Student: The target is a lipocalin-like domain-containing protein from Cytophagales: MKKTVLYLSIALALVFAQACNKGNNDPGPQGSTTNPTLLKTWKASAVLEGNLDITSEFSNYRITFSESGSNKTFILVDRQGVSTTGTWSISTDETKITLDVTGGATISLAGVSIGTNQLKYTADEVGKTGQVTLSFTLVPA

The starting binder is a nanobody, numbered sequentially along its chain: QVQLVESGGGLVQAGGSLRLSCAASGFSISGGLAAWYRQAPGKEREWVAAISSSGGTTKYADSVKGRFTISRDNAKNTVYLQMNSLKPEDTAVYYCYVYPGKEYWGQGTQVTVSA

Where do they meet?

Tutor: All structures and binding effects here are inferred by computation, not observed. The site includes the target's loop from Glu49 to Ile54, helical Ser56 and Glu57, and loops carrying Arg79 and Val132. The binder's Leu33 and Ser53 hydrogen-bond to target Glu49, and its Ser52, Ser54 and Thr57 to target Glu57. Binder Leu33, Thr57 and Lys59 rest against target Leu52.

Student: What does S52R+G101N do?

Tutor: Predicted binding is greatly reduced. In CDR2, Ser52 hydrogen-bonded to target Glu57, while CDR3's Gly101 only grazed target Gln131. The variant has no reliable placement. Arginine may be too bulky here despite its complementary charge, but either mutation could be responsible.

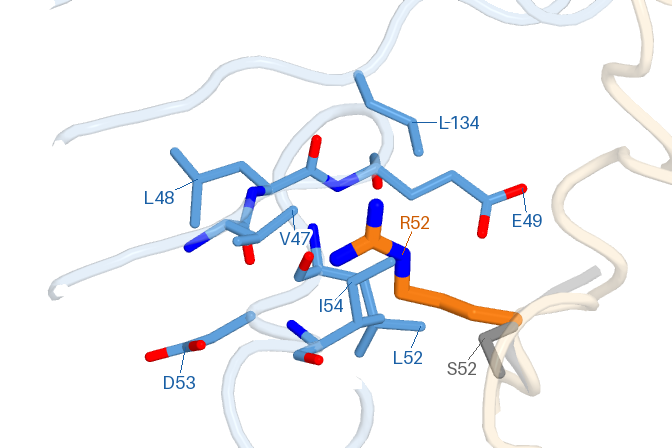
S52R beside target Glu49, Leu52 and Ile54, with the old side chain gray, the new one orange and target residues blue. Each close-up shows one of several predicted models, with close polar atoms joined by dashes; the discussion ignores those that don't recur across predictions.

Student: And G31R+S52N?

Tutor: It comes out far behind in the prediction, with no dependable pose. Gly31 in CDR1 lay lightly against target Glu49 and Val132. Arginine may crowd that spot, or asparagine may miss the geometry of Ser52's bond to target Glu57.

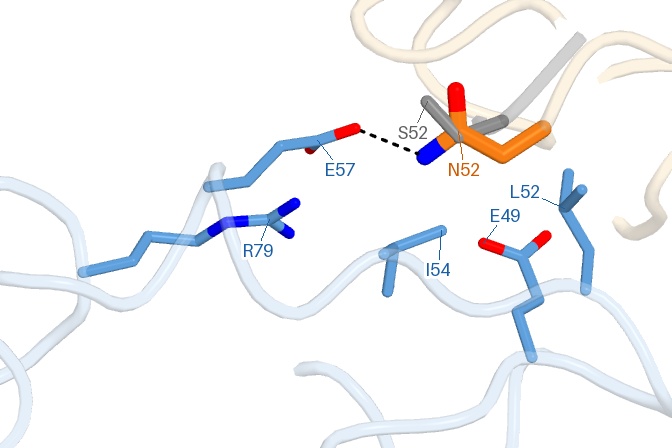
S52N with target Glu49, Ile54 and Glu57.

Student: What about G56R alone?

Tutor: It is predicted to be advantageous. This CDR2 glycine scarcely reached target Glu57, whereas arginine lies against it in a shifted pose. The added contact, perhaps helped by opposite charges, seems to outweigh the nearby positive charge of target Arg79. G56R enters the parent sequence, the best so far, on which variants are built and judged.

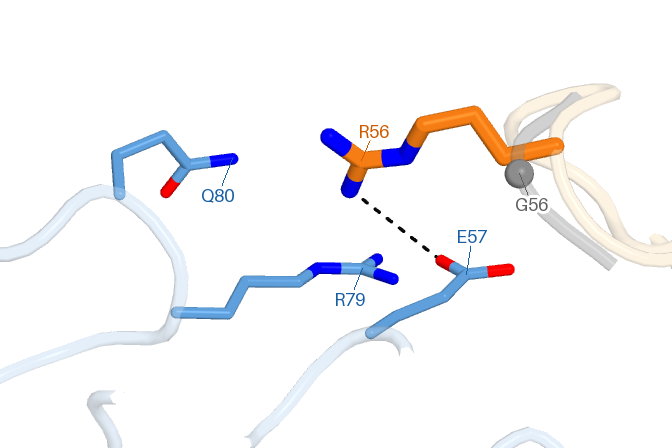
G56R with target Glu57, Arg79 and Gln80.

Student: How does S53K fare?

Tutor: It is computed to be highly unfavorable. Ser53 in CDR2 bonded to target Glu49 through both backbone and hydroxyl, and with lysine no convincing complex forms. A long side chain probably does not fit, even beside an acid.

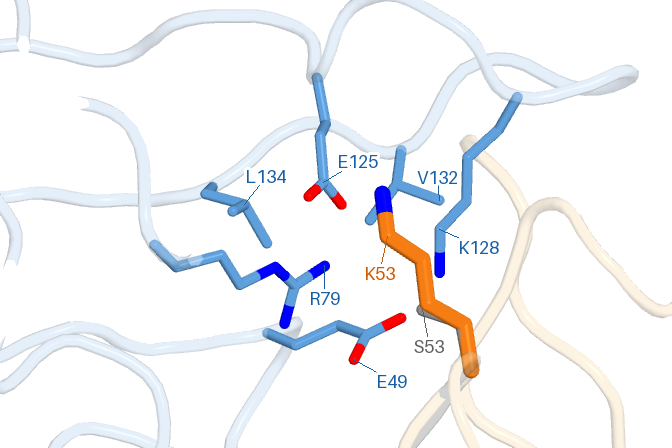
S53K with target Glu49, Arg79 and Lys128.

Student: And S30F+S52T+T57R?

Tutor: Predicted binding falls sharply, and the pose becomes uncertain. CDR1's Ser30 only brushed target Thr129. However, Ser52 and Thr57 in CDR2 both bonded to target Glu57, with Thr57 also covering target Leu52 and Ile54. Disturbing that cluster is a plausible cause, though no mutation is isolated.

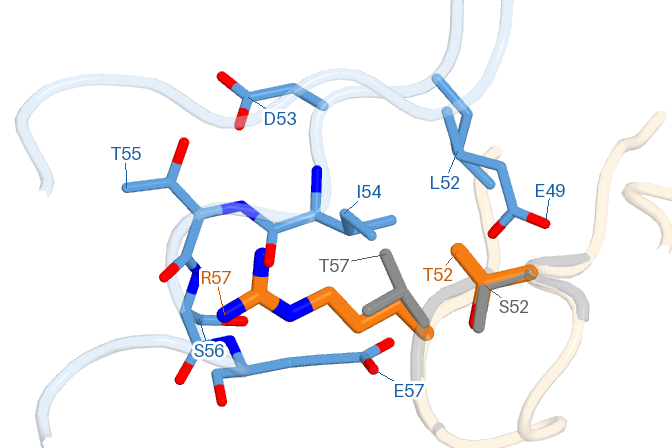
T57R and S52T with target Leu52, Ile54 and Glu57.

Student: What happens with S53D+R56Y?

Tutor: The pair is predicted to be severely damaging, leaving no trustworthy pose. Aspartate puts a negative charge where Ser53 bonded to target Glu49, and tyrosine removes the positive charge lying against target Glu57. Either could suit this acidic patch poorly.

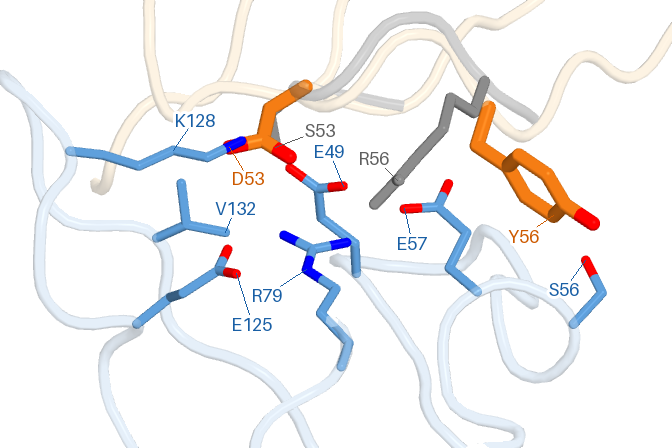
S53D and R56Y with target Glu49, Glu57 and Arg79.

Student: What about L33F+Y99W?

Tutor: This variant comes out ahead in the prediction. In CDR1, Phe33 keeps leucine's backbone bond and contact with target Glu49, and also reaches target Leu52 as the pose shifts. In CDR3, Tyr99 had no consistent partner, but tryptophan settles on target Gly50. Broad rings plausibly cover this loop well, though the credit cannot be divided. Both join the parent sequence.

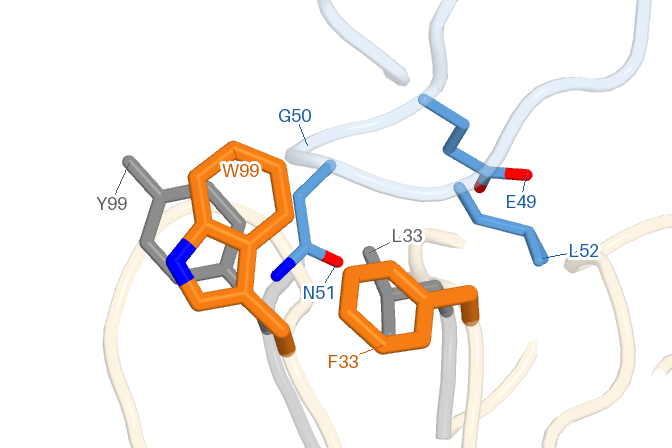
L33F and Y99W with target Glu49, Gly50 and Leu52.

Student: And S30Q+R56K?

Tutor: Predicted binding is essentially unchanged. Gln30 gives up serine's faint contacts with target Lys128, Gly130 and Val132, while Lys56 leans on target Glu57 as arginine did. Either long, positive side chain apparently serves. The parent sequence stays as it is.

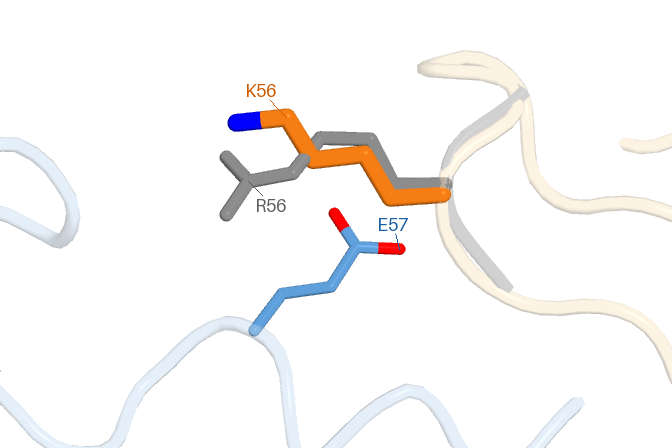
R56K with target Glu57.

Student: How about G32E+I51Y?

Tutor: It is computed to be strongly unfavorable, with no settled placement. Gly32 in CDR1 skimmed target Glu49 and Val132, and Ile51 in CDR2 hardly met target Leu52. Glutamate might repel Glu49, or the larger side chains might distort the binder's loops.

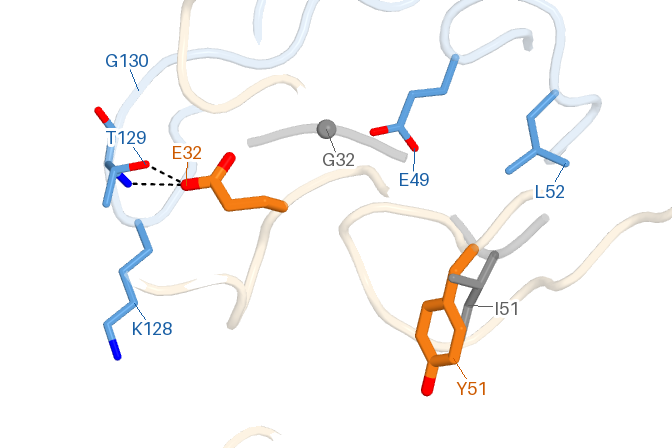
G32E and I51Y with target Glu49, Leu52 and Lys128.

Student: What does S30I+S54N give?

Tutor: A large reduction in predicted binding. The pose shifts, yet Ile30 gains contact with target Thr129, and Asn54 in CDR2 bonds to target Glu57 as serine did. These contacts do not explain the loss.

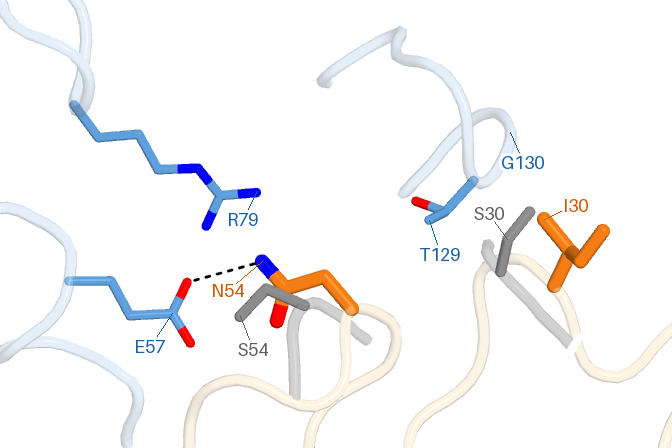
S54N and S30I with target Glu57, Arg79 and Thr129.

Student: And S53A+W99Y+P100D?

Tutor: Predicted binding is improved. Ala53 loses serine's side-chain bonds to target Glu49 and Lys128 but keeps the backbone bond to Glu49. Tyr99 sits on target Gly50 as tryptophan did. In CDR3, Asp100 grazes target Val132, where proline grazed Gln131.

As the pose shifts, binder Gly31 gains a backbone-to-backbone bond with target Val132, and Phe33 loses its backbone bond to target Glu49. The new seating may explain the gain, but no single mutation can claim it. All three pass into the parent sequence.

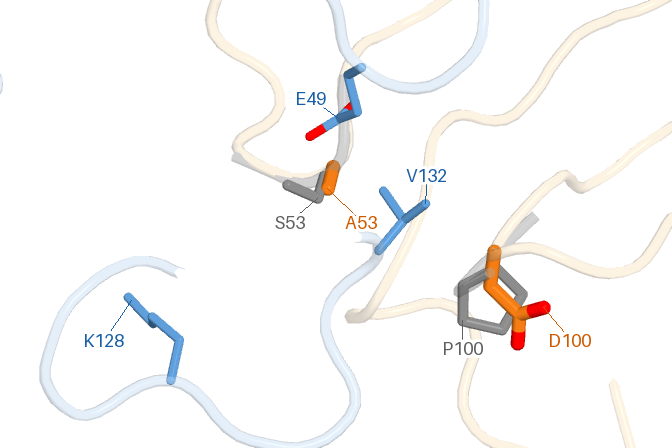
S53A and P100D with target Glu49, Lys128 and Val132.

Student: What about F33N+S54Q+G101D?

Tutor: It trails far behind in the prediction and lacks a credible pose. Asparagine replaces the ring covering target Glu49 and Leu52, glutamine lengthens a hydrogen-bond partner of target Glu57, and aspartate adds charge where Gly101 brushed target Val132. Any of these could matter.

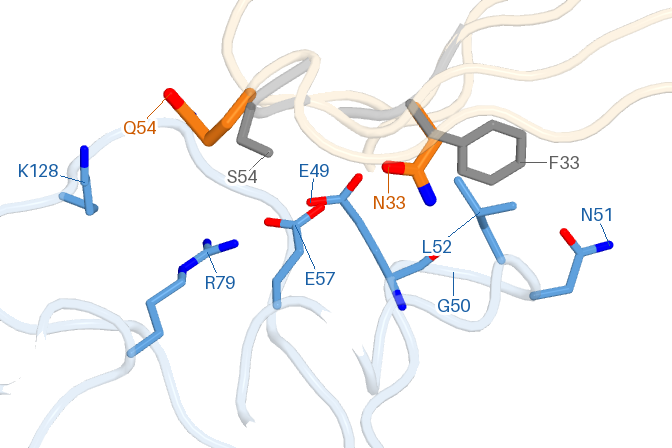
F33N and S54Q with target Glu49, Leu52 and Glu57.

Student: And R56Y+T57R+Y99L?

Tutor: That is predicted to be very damaging, with the placement unresolved. It replaces Arg56 against target Glu57, Thr57 bonded to Glu57 and touching target Ile54, and Tyr99 on target Gly50. R56Y and T57R each appeared in earlier heavy losses, but neither is seen alone.

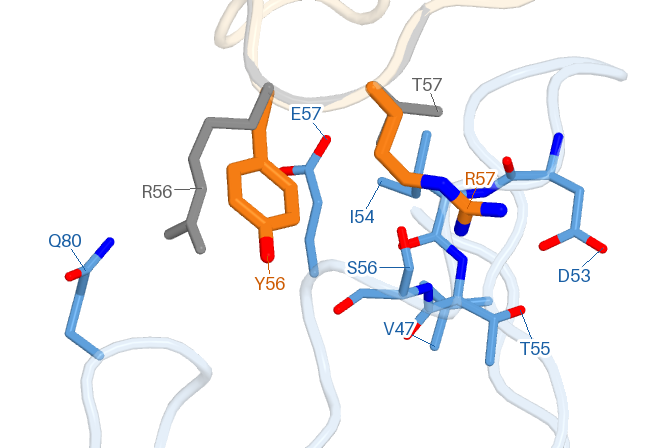
T57R and R56Y with target Ile54, Ser56 and Glu57.

Student: How does F33T+A53S+D100A do?

Tutor: Predicted binding drops steeply. Thr33 trades the ring's contact with target Glu49 and Leu52 for a hydrogen bond to Glu49. Ser53 regains its hydroxyl bond to Glu49, and Ala100 grazes target Gln131 instead of Val132.

In the shifted pose, binder Lys59 meets target Leu52 and Gly101 forms a backbone bond with target Gln131, but Tyr99 leaves target Gly50. The added hydrogen bonds apparently cannot replace the lost aromatic cover.

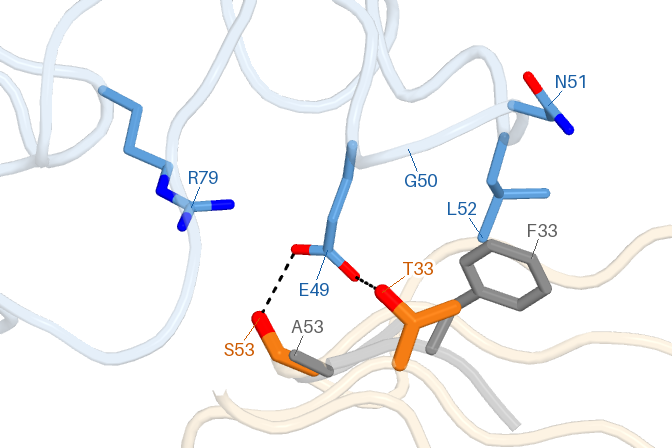
F33T and A53S with target Glu49, Gly50 and Leu52.

Student: And F33V+A53S+R56G?

Tutor: It is computed to be unfavorable. Val33 still contacts target Glu49 and Leu52, Ser53 adds its hydroxyl bond to Glu49, and binder Lys59 reaches Leu52. Gly56, however, loses nearly all of arginine's contact with target Glu57. That fits the earlier benefit of G56R, although the other mutations may contribute.

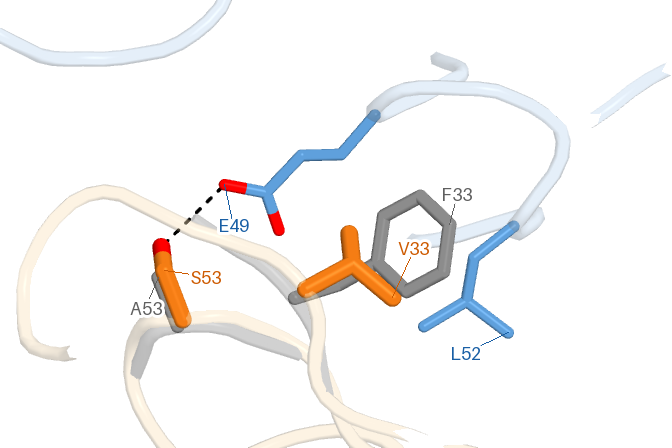
F33V and A53S with target Glu49 and Leu52.

Student: Which design is best overall?

Tutor: The one carrying L33F+S53A+G56R+P100D, which comes out far ahead of the start, with a confidently predicted interface: QVQLVESGGGLVQAGGSLRLSCAASGFSISGGFAAWYRQAPGKEREWVAAISASGRTTKYADSVKGRFTISRDNAKNTVYLQMNSLKPEDTAVYYCYVYDGKEYWGQGTQVTVSA

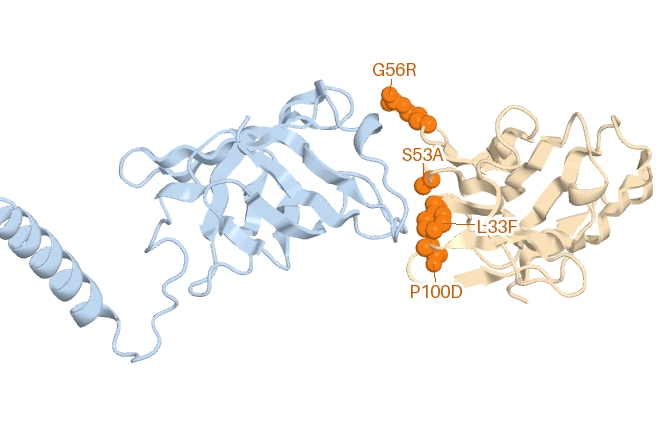
The whole final complex, with the target pale blue, the binder pale orange and side chains that differ from the start as orange spheres.

Student: So what does this target want from a binder?

Tutor: The predictions favor small hydroxyl side chains at binder positions 52, 54 and 57 bonding to target Glu57, with arginine or lysine at 56 lying against it. They favor a hydrophobic residue at 33, phenylalanine in the best design, over target Glu49 and Leu52, and an aromatic ring at 99 on target Gly50. Position 53 suits alanine or serine, its backbone bonding to target Glu49, while binder Gly31 pairs with the backbone of target Val132.

The predictions argue against lysine at 53. Less certainly, since those mutations came in groups, they disfavor enlarging 31, 32, 52, 54 or 57, making 33 polar, and placing acids beside target Glu49. An opposite charge or an extra hydrogen bond seems useful only where the side chain also fits.